# A nanobody against a Paenibacillus CpXC domain

The target is a CpXC domain-containing protein from Paenibacillus, and the binder is a 118-residue nanobody. The structures and binding outcomes here are all predictions, with no experimental measurements behind them.

Target sequence: MANAYKVRATCGSPSCAYAHPHDIIRAVNYESSYAMALMLNDIPSYMSCPSCGNDLHFYPFALIEELGT

Starting nanobody: QVQLQESGGGLVQPGGSLRLSCAASGSVSRILMMGWYRQVPGKERELVATININGNTYFADSARGRFTISRGNAKNTVYLQMNNLKPEDTAVYYCWSVIYDGYIYETWGQGTQVTVSS

A model of the two together, with the target as the first chain:
């Protein structure tokens, strides 16, 4: 695998600066990270922002860390 | 901890059907979604299908329209119904789950072989 594919989370509230301190999951490819984010955003009531209690927003993220730019 | 056990793999002729099962045990109330990946030797694992705790589904393009995913009565079991199978569907199929236990993480089954051949 040449790329790092991840799911990350931030607080959905515009007044909250919370970002989850770790990558949620390292996915095998972009389609997997997209599908996982989509499915997690469908179930926000199962997870809450630890800072303010609002819903978390999940998004796919791709990073080429192996190239060292 | 969550453990996943696949079953239902085997040999099938092109155009045939096969149903895969995955049973979860352990901390199953913490599972947010389950699904299936597959891997052909020399290639990366690829997503096939997933279903979340609300029952919503996602399918890769290669599976859309031919495969369906469903949950069992206790919601600890997931099934992959594979129809109109093609030689290109030959792979090891892995059950996969996403768990929330203070953190979100994934677990994998050991895999079950599906071979589509005349």
């Amino acid at each position: 695998m040449a790329n790092a594919y991840k799911v990350r989370a931030t607080c959905g509230s515009p007044s909250c600066a919370y970002a989850h301190p770790h990558d949620i999951i390292r996915a095998v490819n972009y389609e997997s990270s997209y599908a996982m984010a989509l499915m997690l955003n469908d179930i926000p009531s199962y997870m809450s922002c630890p800072s303010c209690g609002n819903d978390l927003h999940f998004y796919p993220f791709a990073l080429i860390e192996e190239l060292g730019t | 901890q969550v453990q996943l056990q696949e079953s239902g793999g085997g040999l099938v002729q092109p155009g045939g059907s096969l149903r895969l099962s995955c049973a979860a045990s352990g901390s199953v109330s913490r599972i947010l979604m389950m699904g299936w990946y597959r891997q052909v030797p020399g290639k990366e694992r690829e997503l096939v299908a997933t279903i979340n705790i609300n029952g919503n589904t996602y399918f890769a393009d290669s599976a859309r329209g031919r495969f369906t995913i469903s949950r069992g009565n206790a919601k600890n079991t997931v099934y992959l119904q594979m129809n109109n199978l093609k030689p290109e569907d030959t792979a090891v199929y892995y059950c996969w789950s996403v768990i929330y236990d203070g953190y979100i993480y994934e677990t994998w089954g050991q895999g079950t072989q599906v071979t589509v051949s005349s």

Numbering runs sequentially along each chain. The nanobody sits against a helical stretch of the target, from E31 to D42. Its CDR2 follows that stretch, with N52, N54 and N56 all hydrogen-bonding to target D42. CDR1 covers target M39 and L40 and the loop residues I43, Y46 and M47, while CDR3 reaches the strand at target I24 and I25. Framework Y37 adds a hydrogen bond to target S32.

Each step mutates the nanobody and is compared with the reference, the best design up to that point.

## 1. N54R/Y103T

N54 in CDR2 hydrogen-bonds to the side chain and backbone of target D42 and touches I43. Y103 in CDR3 has no steady partner. As a result of the pair, predicted affinity is neither gained nor lost, and the reference stays.

R54 keeps the backbone bond and forms a salt bridge with D42, while T103 grazes target H20. Binder I104 loses touch with target L40, which may offset any benefit from the charge pair.

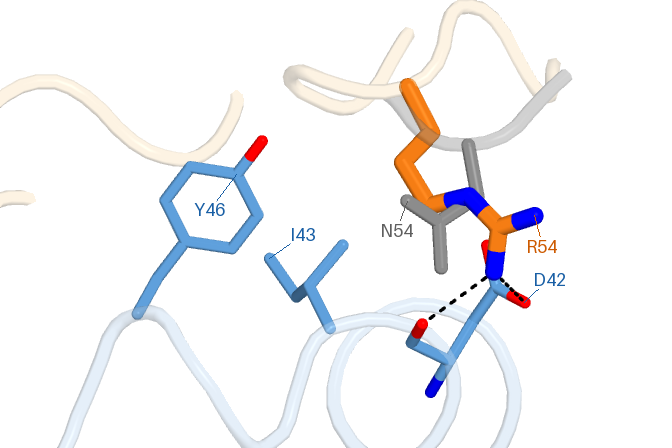
N54R beside target D42, I43 and Y46, with the old side chain in gray, the new one in orange and target residues in blue. The close-ups each come from a single predicted structure, whose polar contacts are dashed; the description keeps to bonds found in a majority of the models.

## 2. N56S/Y58I

In CDR2, N56 bonds to target D42, and Y58 lies along target Y34, A35 and L38 while bonding to E31. Modeling suggests that the mutant retains its affinity, so the reference is unchanged.

Serine still reaches D42, and I58 settles against A35 and M39. Binder Y37 loses its target contacts, but R30 picks up target Y46 and L32 picks up L40. This looks like an even trade.

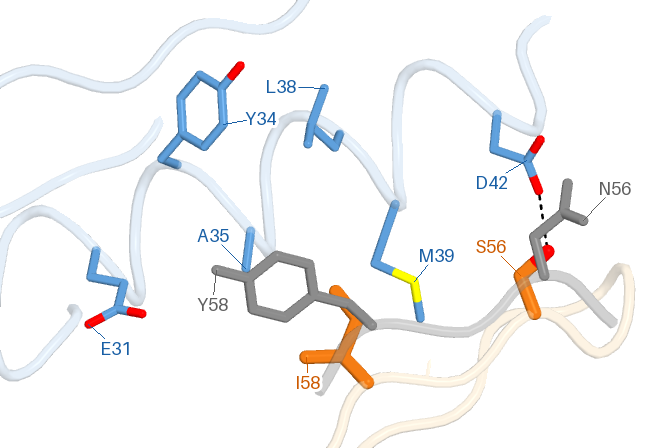
N56S/Y58I with target E31, Y34, A35, L38, M39 and D42.

## 3. N52Y/E106Y

N52 in CDR2 rests on target M39 and hydrogen-bonds to both its backbone and D42. E106 in CDR3 touches target I25. Were the binder to take on both tyrosines, the expected result would be a large loss of binding. Neither is kept.

The mutant has no reliable docked position. A tyrosine probably cannot reproduce asparagine's short-range bonds, though E106Y may share the blame.

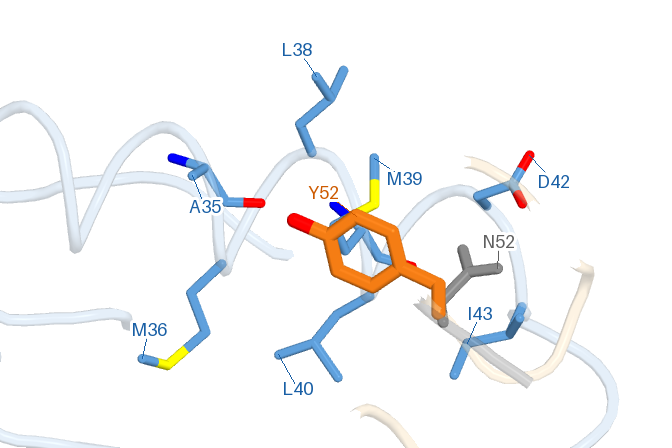
N52Y laid onto the reference pose, near target M36, M39, L40, D42 and I43.

## 4. L32I/N52R

L32 in CDR1 nestles against target I43, Y46 and M47, and N52 ties target M39 to D42. With these mutations, predicted affinity is lost, and the reference stands.

The binder's placement becomes uncertain. Arginine could complement D42 in charge but may be too long for this spot, and isoleucine's earlier branch could also disturb the fit against the loop.

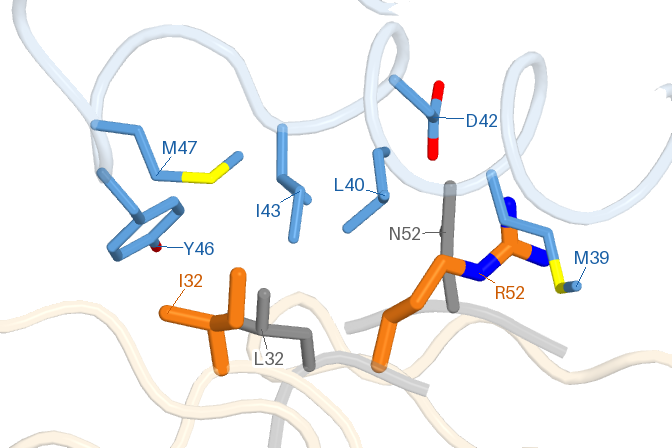
L32I/N52R among target M39, L40, D42, I43, Y46 and M47.

## 5. Y58P/E106P

Prolines replace Y58, which lies along the target helix, and E106, which meets target I25. Modeling suggests that the binder loses affinity, and the pair is dropped.

No trustworthy complex emerges. Isoleucine was accepted at 58, so losing the ring is an unlikely explanation by itself. Proline restricts the backbone and removes its amide hydrogen, which could distort the nanobody at either site.

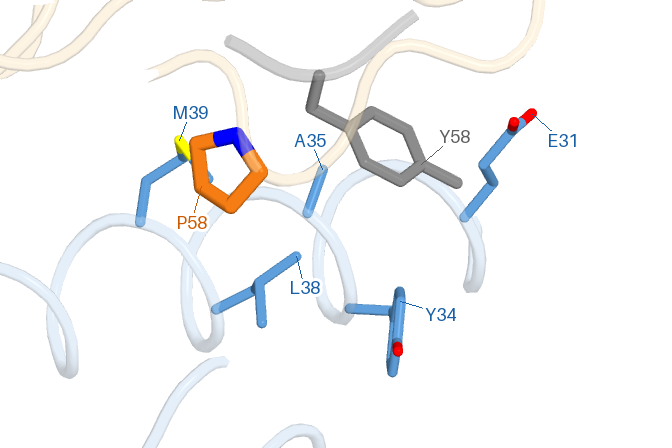
Y58P laid onto the reference pose, beside target E31, Y34, A35, L38 and M39.

## 6. N52H/Y103D

N52 bonds to target M39 and D42, whereas Y103 has no lasting contact. Were the binder to adopt this pair, binding would be expected to weaken. The reference remains.

Again the pose is unresolved. Since position 103 accepted threonine, suspicion falls on histidine, which is polar but bulkier than asparagine. An effect of the new negative charge at 103 cannot be excluded.

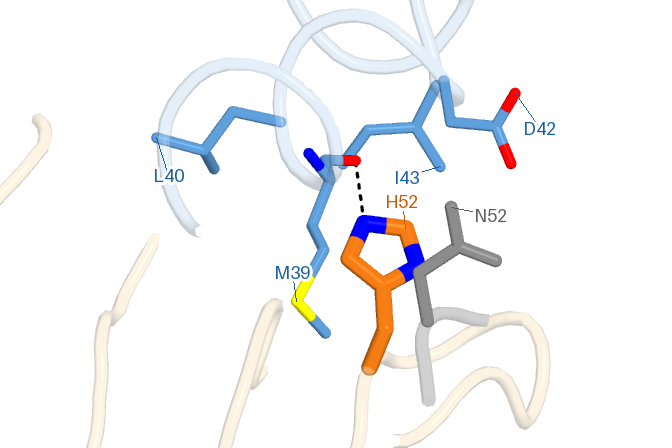
N52H with target M39, L40, D42 and I43.

## 7. L32R/M33Y

These CDR1 neighbors cover a hydrophobic surface, L32 at target I43, Y46 and M47, and M33 at target M39 and L40. As a result of the mutations, much predicted affinity is lost, and both are discarded.

There is no dependable model of the bound mutant. Burying a charge and a rigid ring here is plausibly costly, but their effects cannot be separated.

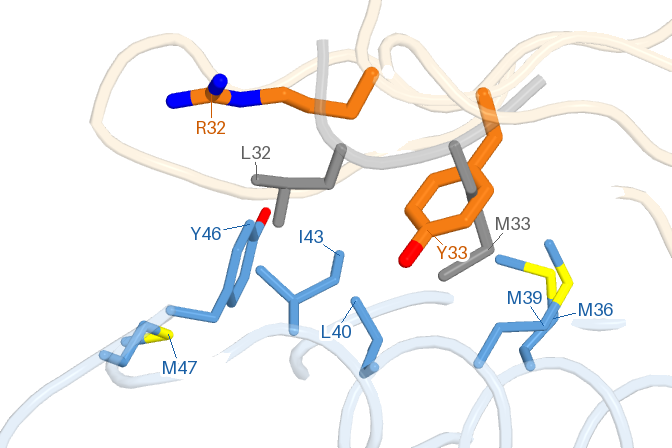
L32R/M33Y against target M36, M39, L40, I43, Y46 and M47.

## 8. T50V/Y100H

T50 in CDR2 touches target M39, and Y100 in CDR3 touches target M47. Modeling suggests that the binder gains affinity, and this design becomes the reference.

V50 keeps the M39 contact, while H100 turns to target Y46. Valine swaps threonine's hydroxyl for a methyl, which should suit a methionine neighbor, but either mutation could be responsible.

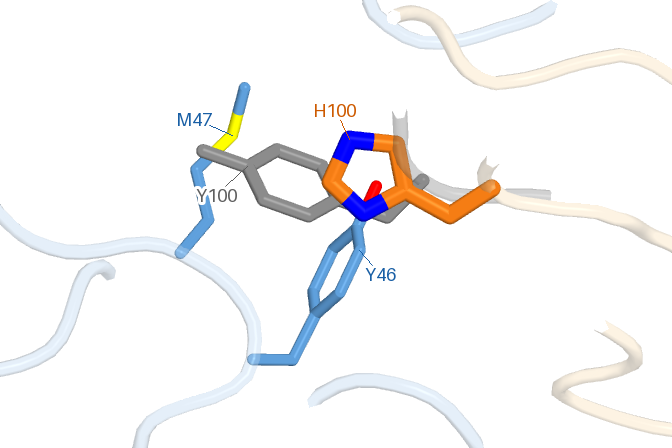
Y100H beside target Y46 and M47.

## 9. Y58W/Y105H

Y58 bonds to target E31 and touches Y34 and A35, while Y105 in CDR3 only brushes target I25. Were the binder to carry both mutations, the prediction would be essentially no change in binding, so neither goes forward.

W58 lies against E31, A35 and M39 without the hydrogen bond, and H105 stays marginal. That bond appears dispensable.

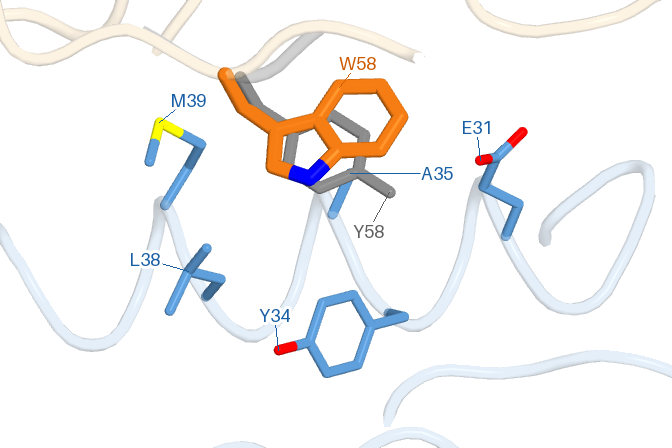
Y58W along target E31, Y34, A35, L38 and M39.

## 10. Y58E/E106Q

The same tyrosine on the target helix is mutated along with E106, next to target I25. Predicted affinity is neither gained nor lost as a result, and the reference holds.

E58 touches only target L38. Q106 keeps I25 and bonds to the backbone of target R26, as an amide can and a carboxylate often cannot. This may compensate, or position 58 may simply contribute little.

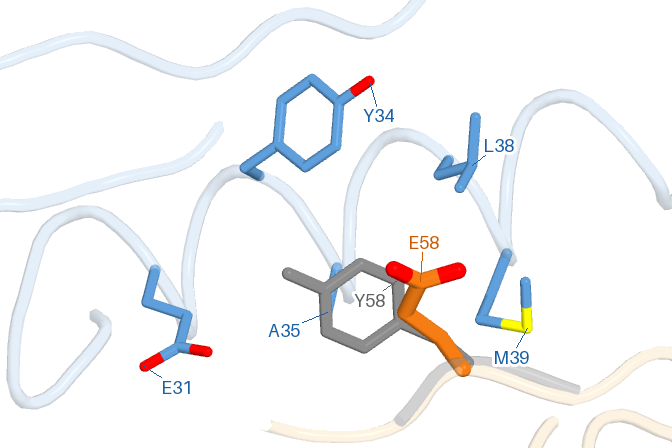
Y58E near target E31, Y34, A35, L38 and M39.

## 11. M33F/N52M

M33 sits among target M36, M39 and L40. N52 touches target M39 and I43 and retains both its hydrogen bonds. Modeling suggests that the mutant loses a great deal of affinity, and it is set aside.

Its binding mode is undefined. Methionine cannot supply the amide's bonds, and phenylalanine may crowd the helix. Every design that replaces N52 has fared worse, although each carries another mutation.

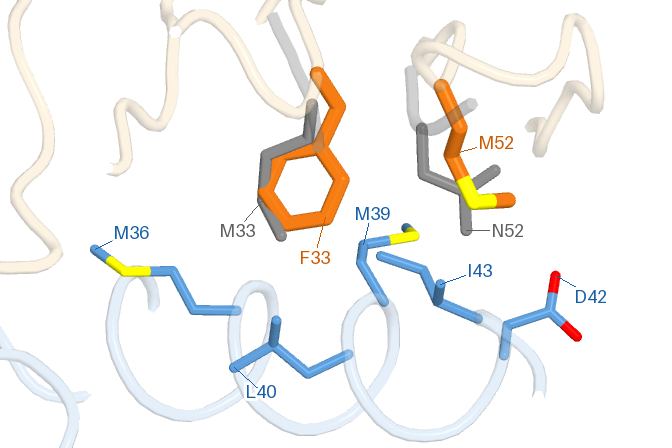
M33F/N52M with target M36, M39, L40, D42 and I43.

## 12. V50I/I104H

V50 touches target M39, and I104 in CDR3 touches target I24, I25 and L40. Were the binder to take on this pair, the computed result would be an improvement in binding. It becomes the reference.

I50 extends to target A35, and binder Y58 now meets M39. H104 keeps I24 and I25, gives up L40 and hydrogen-bonds to target Y46. Fuller packing on the helix and a polar link to the loop could both help.

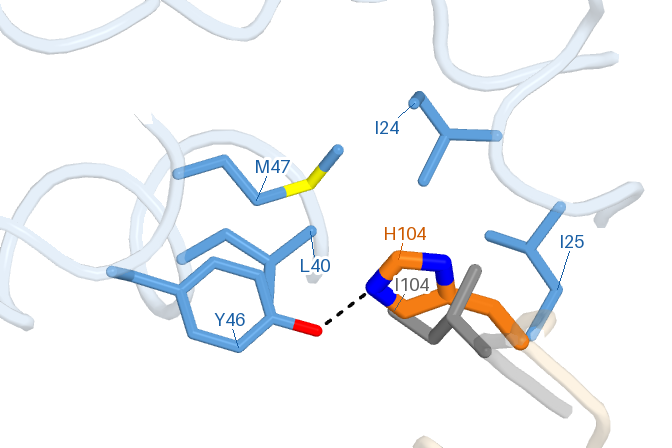
I104H among target I24, I25, L40, Y46 and M47.

## 13. N54I/H104Y

N54 now bonds only to the backbone of target D42, and H104 spans target I24, I25 and Y46. These mutations bring neither gain nor loss in predicted affinity, and are not retained.

I54 leans on D42 and I43. Y104 touches target I24, L40, M47 and F58 and bonds to the Y46 backbone. Binder H100 loses a bond to Y46, and M33 loses target M36, so the new contacts seem to balance the old.

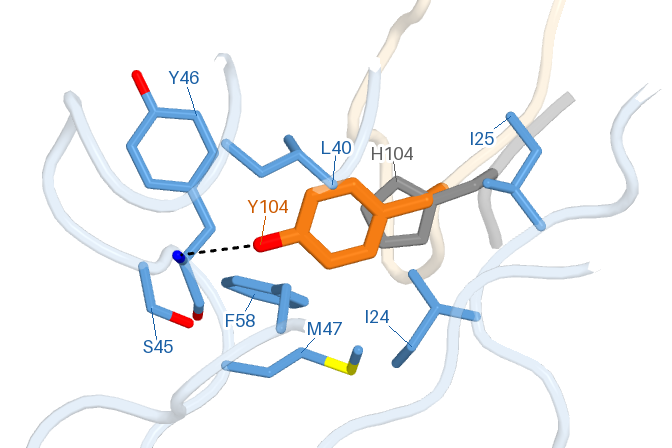
H104Y with target I24, I25, L40, Y46, M47 and F58.

## 14. N54R/H100Y

N54 holds the backbone of target D42, and H100 rests against and bonds to target Y46. Modeling suggests a gain in affinity, and both mutations enter the reference.

R54 keeps the backbone bond and lies against D42, with no salt bridge this time. The restored Y100 covers both Y46 and M47. Since step 1 was neutral with R54 and step 8 improved while removing Y100, the benefit may depend on the surrounding residues.

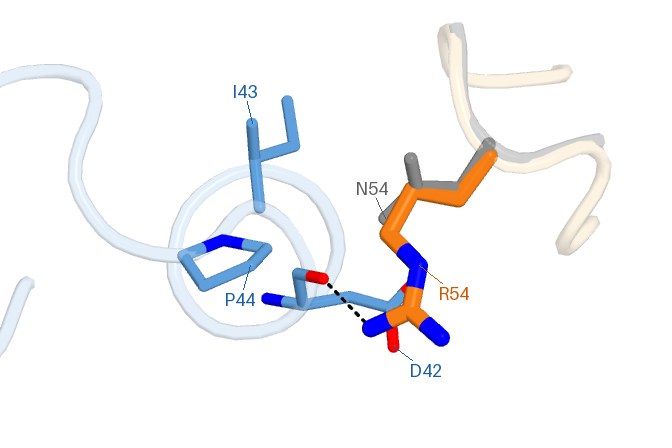
N54R beside target D42, I43 and P44.

## 15. I50T/E106Q

I50 touches target A35 and M39, while E106 now only skims target I25 and R26. Were the binder to adopt both, no real change in binding would be expected. The reference stays.

T50 keeps only M39, and binder Y58 loses that residue. Q106 contacts I25 and bonds to the R26 backbone. Either these effects cancel, or position 50 matters less than steps 8 and 12 imply.

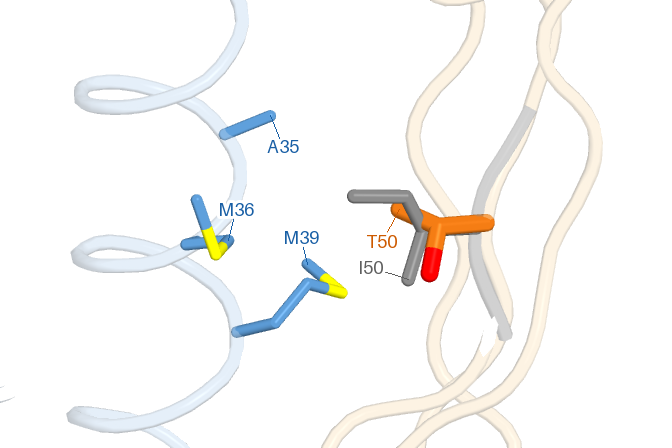
I50T next to target A35, M36 and M39.

## 16. N56S/E106Q

N56 touches and bonds to target D42, and E106 lies at the fringe of the target strand. With this pair, computed affinity is neither gained nor lost, leaving the reference in place.

S56 preserves the D42 bond and touches target M39, and Q106 again bonds to the R26 backbone. That bond brings no evident gain here, which weakens the case for compensation in steps 10 and 15.

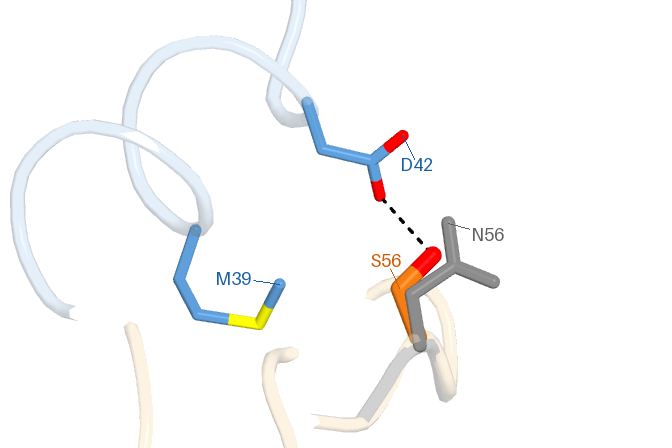
N56S with target M39 and D42.

## 17. M33L/V98L

M33 contacts target M36, M39 and L40, and V98 in CDR3 contacts target I25. Modeling suggests that the binder retains its affinity, and the reference is kept.

L33 has the same partners as methionine. L98 adds target L40, while binder H104 loses I25. Position 33 thus accepts leucine, unlike the aromatics of steps 7 and 11, perhaps because it is close to methionine in size.

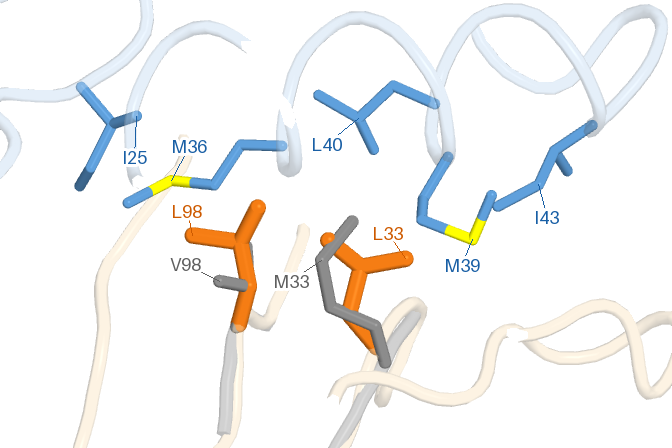
M33L/V98L among target I25, M36, M39, L40 and I43.

## The best design

The best design is the one from step 14, which differs from the start by T50I/N54R/I104H. Its predicted binding is far better than the starting nanobody's, and its interface is modeled with confidence.

Final sequence: QVQLQESGGGLVQPGGSLRLSCAASGSVSRILMMGWYRQVPGKERELVAIINIRGNTYFADSARGRFTISRGNAKNTVYLQMNNLKPEDTAVYYCWSVIYDGYHYETWGQGTQVTVSS

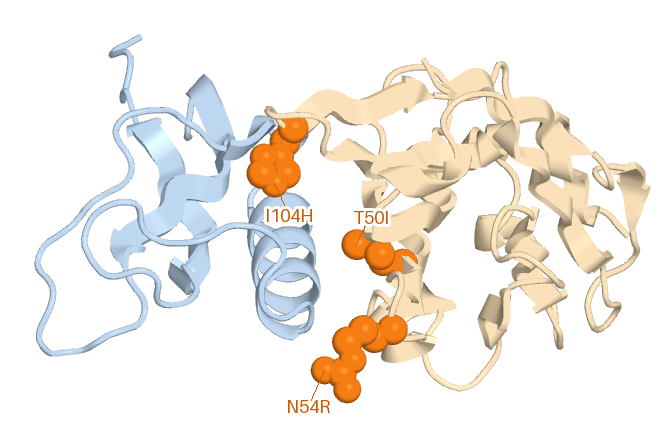
The final complex, with the target in pale blue, the binder in pale orange and the side chains that differ from the start as orange spheres.

## What this target wants

The predictions favor hydrophobic cover over target M36, M39, L40 and I43, with polar groups addressing D42. On the binder, that means leucine at 32, methionine or leucine at 33, and asparagine at 52 to bond with D42 and the M39 backbone. Asparagine or serine serves at 56. The best design has isoleucine at 50 and arginine at 54, though both sites accept alternatives. Framework Y37 and CDR3 W96 complete the contact with the helix.

In CDR3, the models favor an aliphatic residue at 98 against target I25, and rings at 100 and 104 that engage target Y46, with histidine or tyrosine at 104 offering a hydrogen bond. Position 58 is permissive, and 103, 105 and 106 look peripheral.

The predictions argue against larger residues at 52, aromatics at 33, arginine and perhaps isoleucine at 32, and prolines at 58 and 106. All mutations were made in pairs, so these preferences are inferences, with the most consistent evidence supporting N52.